# A minibinder against a Triticum terpene synthase domain

The target was a terpene synthase N-terminal domain-containing protein from Triticum.

Target sequence: MKTRRDKLKKDVLLLFKTCTNNLDRMTLVDVVQRLGIEHLFEEQTATALTDIHRSEFNSSNLHDVSLRFRLLREHGLWVSPGIHIHI

Starting binder: QNLYELAEEYRAAGYREVFRETLDDDVVIVIWERRLSDGSRDYLVRFFDENGDVIQKGEAEVEPSASSFTMVKAAAQVVYERSQ

Co-folded model of the target and the binder:
């Protein structure tokens, strides 16, 4: 069981390492959070959110903007509220 | 809450089954997917014992991307192993 758990955890770690854009990074963080396993990936989540927070983000997609705002706020990283607030 | 009953309920709600696998200890993981009107994907994750009774639940709503299902599938399997 430990070998299978280590393999499955490594599969998720690989997903964090192979993200090439911020939407995928945000999606992965959201998925691990929603499924209740974020605590197993704290380092990867923190790194991903730091990268997302520091990146210049220019998107006209309301879902992308809302997702970024929610994730950063939920993890204590300050963002200016957008003019399109959907709660 | 039996697998057959939940599967019929989910199909009626517009979900389709996208993954099913029997794990160790005869636990079955099933993942359903539904496309929402805003283009996002809604995933239901359920774990069933050998009798088909639900023992664990999870859900995720994600933006559509080539990797969305892969992420949900990988994370869902970690959910089960966490509970061991």
């Amino acid at each position: 069981m430990k070998t299978r758990r280590d393999k499955l955890k490594k599969d998720v770690l690989l997903l964090f390492k192979t993200c090439t854009n911020n939407l995928d990074r945000m999606t992965l963080v959201d998925v691990v959070q929603r499924l209740g396993i974020e605590h197993l990936f704290e380092e990867q989540t923190a790194t991903a959110l730091t990268d997302i927070h520091r990146s210049e983000f220019n998107s006209s997609n309301l879902h992308d903007v809302s997702l970024r705002f929610r994730l950063l706020r939920e993890h204590g990283l300050w963002v200016s509220p957008g003019i399109h607030i959907h709660i | 809450q039996n697998l057959y009953e939940l599967a019929e309920e989910y199909r009626a709600a517009g979900y389709r089954e996208v993954f099913r696998e029997t794990l160790d200890d005869d636990v079955v993981i099933v993942i359903w997917e539904r496309r929402l009107s805003d283009g996002s994907r809604d995933y239901l994750v359920r774990f069933f014992d050998e009798n088909g009774d639900v023992i664990q639940k999870g859900e995720a709503e994600v933006e559509p991307s080539a990797s969305s299902f892969t992420m949900v599938k990988a994370a869902a399997q970690v959910v089960y192993e966490r509970s061991q």

None of these binders was made or assayed, so all structures and effects on binding are predictions.

## The binder's second helix

The first variant carried A74V, at a binder alanine that grazed the target's V12 and L15. The edit was expected to hurt, and no reliable complex emerged. Valine branches close to the backbone and may have crowded this spot.

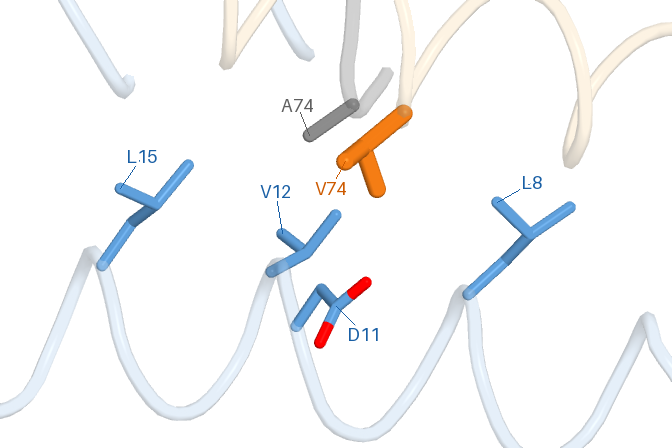
A74V near the target's V12 and L15, with the old side chain gray, the new one orange and target residues blue. Dashes in these pictures mark polar contacts in a single prediction; the description keeps to bonds found in a majority of the models.

A75K replaced the next alanine, which lightly touched the target's V12, V31, L35 and I37. This too was expected to hurt, and the binder's placement became uncertain. A lysine among these hydrophobic residues would probably have found no partner for its charge.

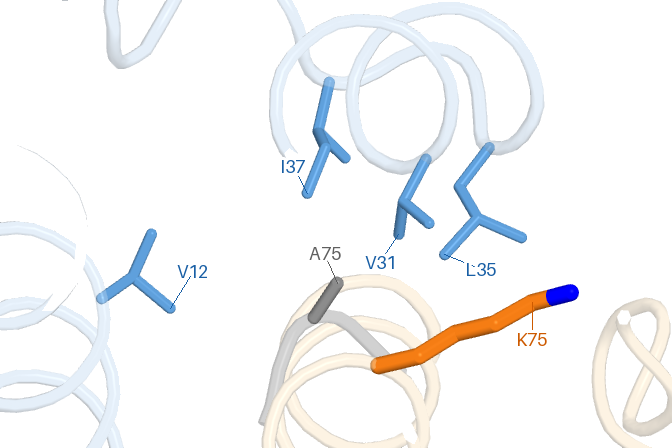
A75K with the target's V12, V31, L35 and I37.

E81H/R82K changed two residues together. Binder E81 lay against the target's R4, R5 and L8, forming a salt bridge with R4, while R82 rested on the target's H39. The pair was expected to make little difference, and the parent, the best design so far, was retained. H81 touched only R5 and L8, and K82 hydrogen-bonded to the backbone of target G36, perhaps offsetting the lost bridge.

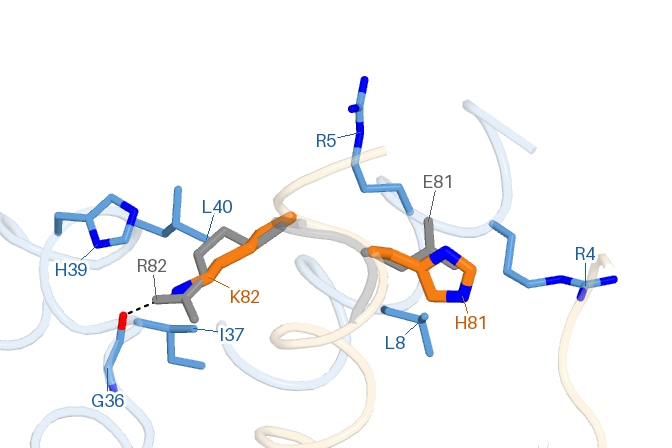
E81H/R82K with the target's R4, R5, L8, G36 and H39.

A75E put an acid in place of the alanine facing the target's V12, V31, L35 and I37. It was expected to hurt badly and gave no dependable binding mode. Burying a carboxylate there would likely have stripped it of water without compensation.

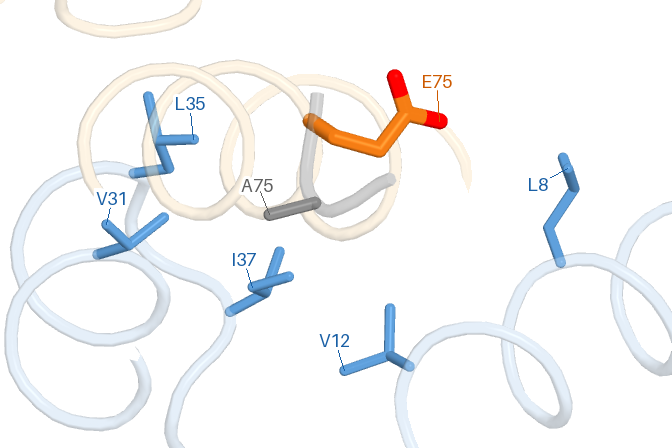
A75E, overlaid on the parent's pose, with the target's V12, V31, L35 and I37.

R82H revisited the arginine resting on the target's H39. The edit was expected to help, and this variant became the parent. H82 lay against the target's R5 and L40 instead, and binder V78 gained contact with F41. The compact ring may have let this end of the helix settle more closely.

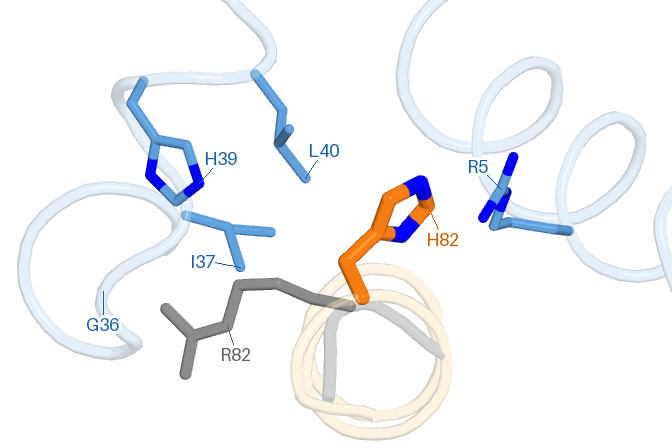
R82H with the target's R5, H39 and L40.

A74V was tried again on the new parent, where the alanine still skimmed the target's V12 and L15. This time it was expected to hurt severely. Again no trustworthy complex formed, consistent with a tight spot or with valine's weaker preference for helices.

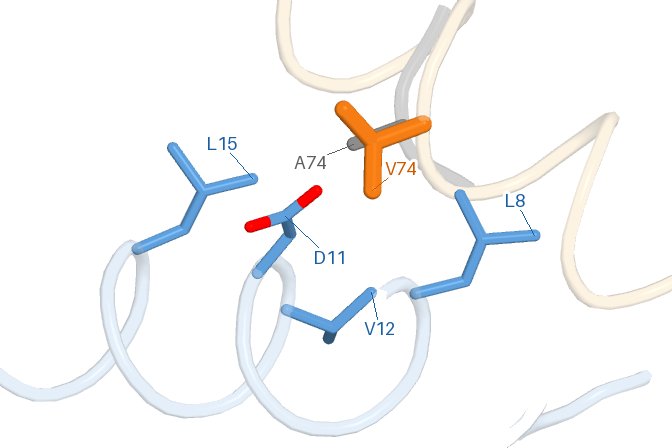
A74V with the target's L8, D11, V12 and L15.

M71D replaced a methionine that lay across the target's D24, T27 and L28. The variant was expected to be much weaker and could not be placed with confidence. Aspartate probably both removed nonpolar contact and brought a repelling charge toward D24.

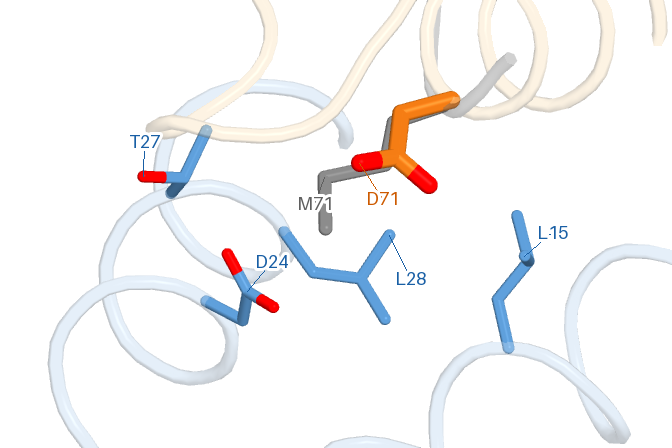
M71D, overlaid on the parent's pose, with the target's D24, T27 and L28.

## Strand and helix around the target's L35

E59D shortened an acid on the binder's fourth strand that only brushed the target's R34 and L35. No appreciable change was expected, and the parent stayed. D59 kept the same faint contacts, suggesting that side-chain length mattered little here.

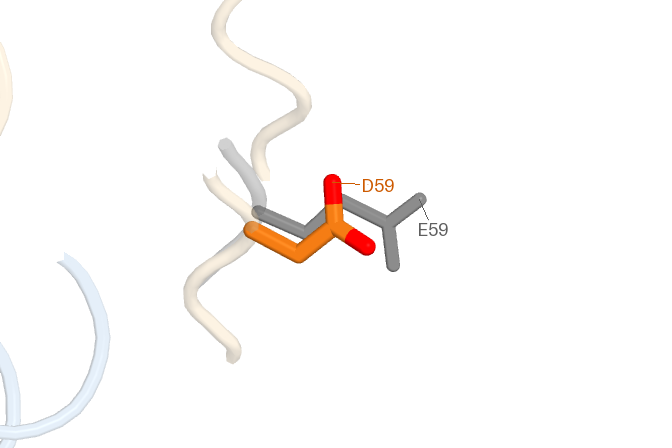
E59D, with no target residue near enough to be drawn.

Back on the helix, A76R enlarged an alanine in slight contact with the target's L35. It was expected to hurt greatly, leaving no credible docked structure. A long, charged side chain may have had no room beside that leucine.

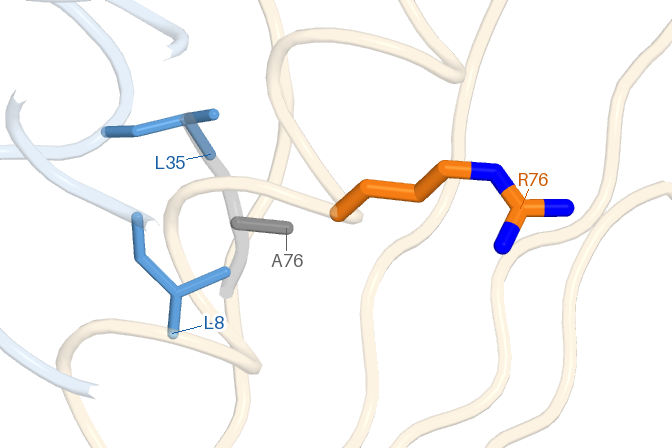
A76R, overlaid on the parent's pose, with the target's L8 and L35.

A75M offered a nonpolar replacement for the alanine bordering the target's V12, V31, L35 and I37. A large loss was expected, and the complex was again poorly defined. Charge could therefore not be the whole difficulty at position 75; methionine may simply have been too long.

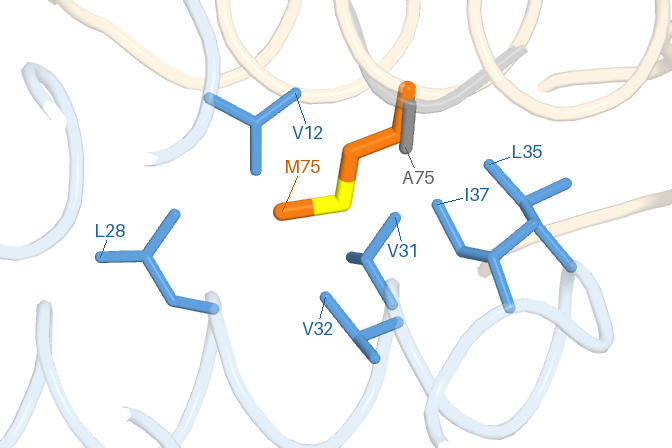
A75M with the target's V12, V31, L35 and I37.

E61T/E81D altered two binder glutamates: E61 grazed the target's D30 and R34, and E81 touched R4, R5 and L8, pairing with R4. Together the edits were expected to hurt. T61 brushed only D30, and D81 moved its salt bridge to R5, to which it also made a backbone hydrogen bond. Binder A60 gained contact with R34, while E63 left the target's L23. These shifts may have cost more than they returned, but neither edit could be blamed alone.

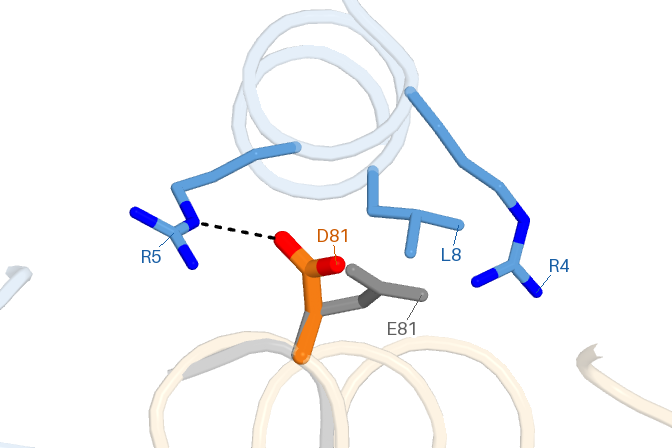
E81D with the target's R4, R5 and L8.

G58P replaced a strand glycine that just reached the target's L35. The edit was expected to hurt. P58 kept that slight contact, but farther along, binder V62 lost the target's T27, and E63 moved away from L23 and from the like charge of D64. Proline restricts the backbone and lacks an amide hydrogen, so it may have displaced the strand.

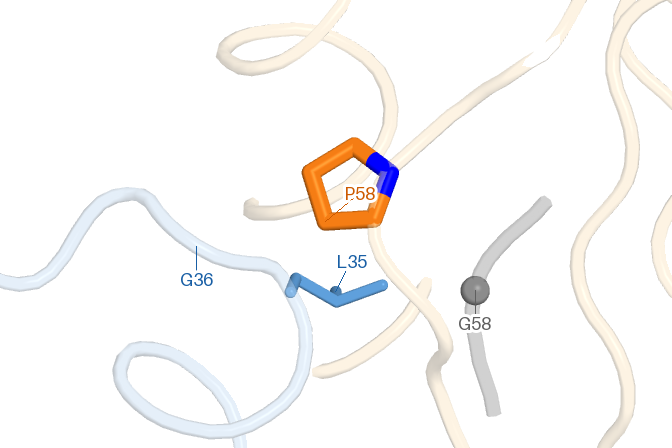
G58P, with the parent overlaid on the variant's pose, near the target's L35 and G36.

## The first strand and the helix face

L23M changed a leucine on the binder's first strand that was marginally in touch with the target's R4. It was expected to help and was carried forward. M23 made no closer contact, but binder V45 now met the target's L35, and E81 added a backbone hydrogen bond to R5. The benefit was probably indirect, through a small adjustment in how the binder sat.

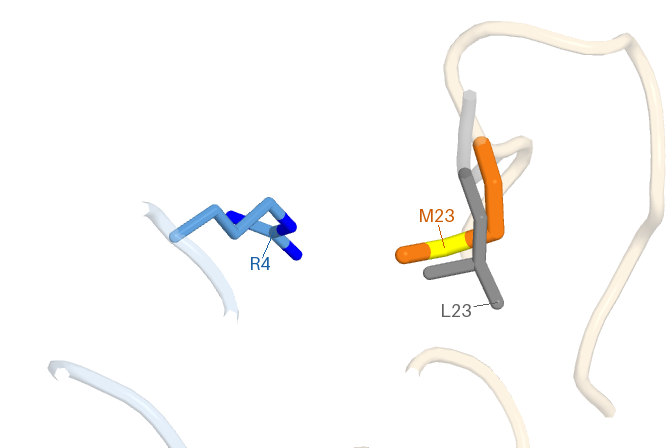
L23M with the target's R4.

A75I returned to the alanine at the edge of the target's V12, V31, L35 and I37. It was expected to be roughly neutral and was not adopted. I75 pressed against all four and also V32. Its shorter, branched shape apparently fitted where methionine had not, although the contacts did not explain why fuller packing brought no gain.

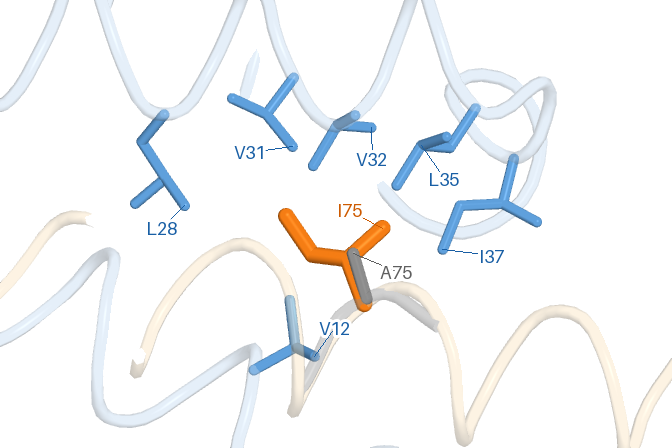
A75I with the target's V12, V31, V32, L35 and I37.

A76V/E81N combined edits at the alanine beside the target's L35 and the glutamate engaging R4, R5 and L8. The combination was expected to hurt heavily, and no convincing complex remained. Crowding at 76, loss of the charge at 81, or both could have been responsible.

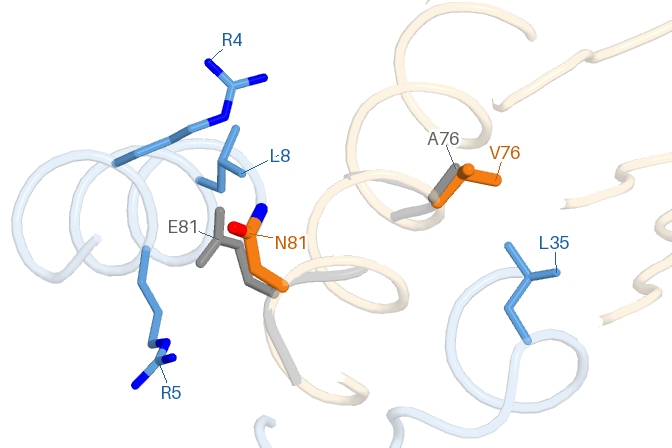
A76V/E81N with the target's R4, R5, L8 and L35.

Q77V replaced a glutamine lying against the target's L8. Binding was expected to suffer greatly, and the binder had no well-defined position. Though more hydrophobic, valine may have been too short to cover L8 and less suited to the helix.

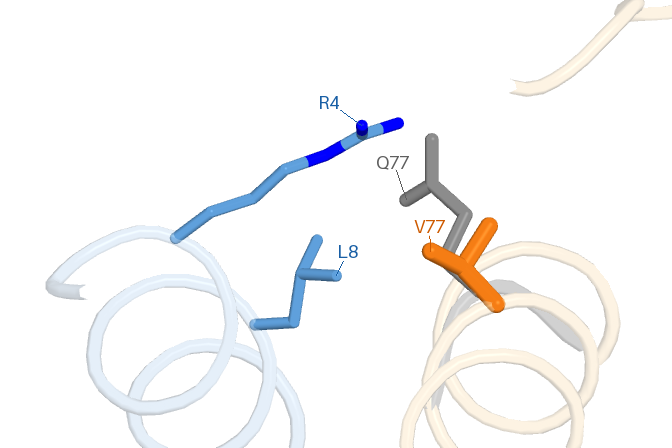
Q77V with the target's R4 and L8.

## The target's V31 and L8 surfaces

A60I/E61I changed adjacent strand residues: binder A60 lightly touched the target's V31 and R34, and E61 brushed D30. The pair was expected to help, and both edits entered the parent. I60 packed against D30, V31 and R34, whereas I61 still only skimmed D30. Better filling at 60 and removal of an acid near D30 were both plausible causes, and no variant separated them.

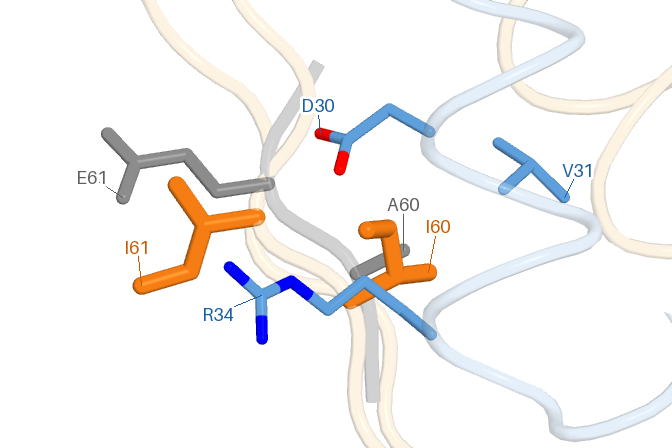
A60I/E61I with the target's D30, V31 and R34.

V78L lengthened a helix residue in contact with the target's L8 and I37. The edit was expected to help and was kept. L78 retained both partners and also reached K9, L40 and F41. Elsewhere, binder I61 gained a backbone hydrogen bond to the target's H63, and E63 a hydrogen bond to N61. Leucine probably filled a largely hydrophobic hollow that valine had only partly occupied.

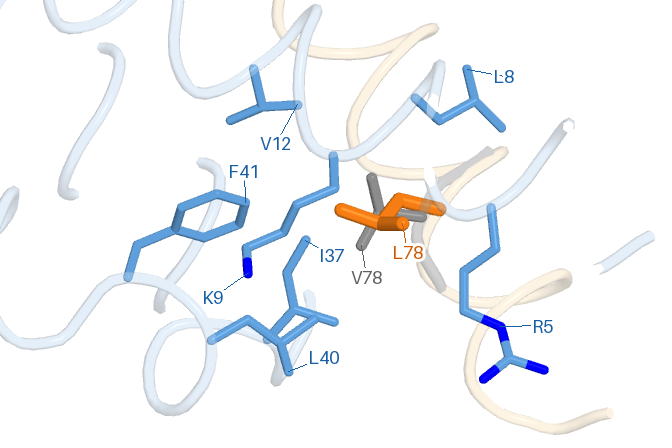
V78L with the target's L8, K9, I37, L40 and F41.

E81I replaced the glutamate that touched the target's R4, R5 and L8, with its salt bridge to R4 and backbone hydrogen bond to R5. It was expected to hurt sharply. I81 still touched R5 and L8 but made neither polar interaction. Binder M23 and D24 engaged R4 instead, I60 shifted from L35 toward D30, and I61 lost its bond to H63. A branched, nonpolar residue likely suited this arginine-rich edge poorly, since histidine had given up the same salt bridge in a variant that held level.

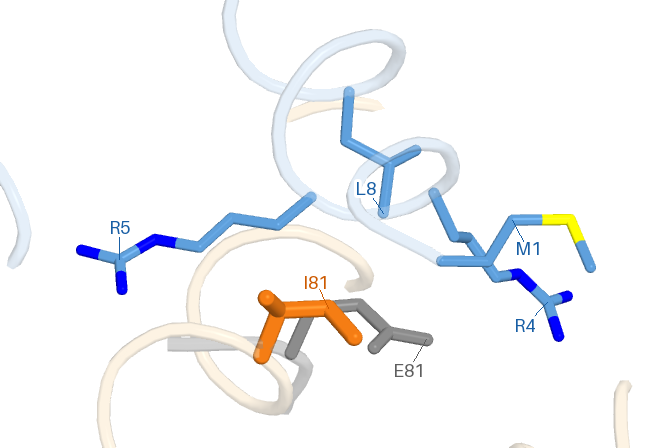
E81I with the target's R4, R5 and L8.

## The interface as a whole

The best design carried L23M/A60I/E61I/V78L/R82H. It was predicted to bind far better than the starting binder, with a confidently modelled interface.

Final binder: QNLYELAEEYRAAGYREVFRETMDDDVVIVIWERRLSDGSRDYLVRFFDENGDVIQKGEIIVEPSASSFTMVKAAAQLVYEHSQ

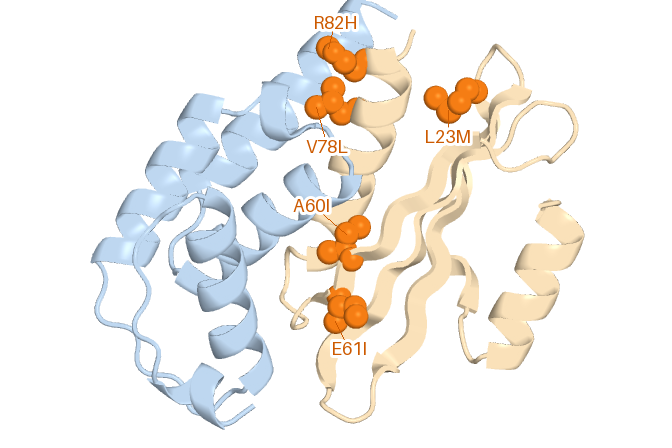
The final complex, with the target pale blue, the binder pale orange and side chains that differ from the start as orange spheres.

The predictions favored a hydrophobic center with closely matched side chains. On the binder's helix, M71 covered the target's D24, T27 and L28, L78 reached from L8 to L40 and F41, and V79 met L35 and I37. From the strands, V45, I60 and V62 covered T27, V31, R34 and L35.

Toward the edges, they favored polar residues: glutamine at binder position 77 against the target's L8, glutamate at 81 beside R4 and R5, and histidine at 82 against L40. Binder E21 also formed a salt bridge with R4, while E63 and the backbone of I61 hydrogen-bonded to the target's N61 and H63.

Alanine remained the preferred choice at binder positions 74 and 76, and position 75 tolerated alanine or isoleucine. The predictions argued against long or charged side chains at 75, arginine at 76, aspartate at 71, valine at 74 or 77, isoleucine at 81 and proline at 58.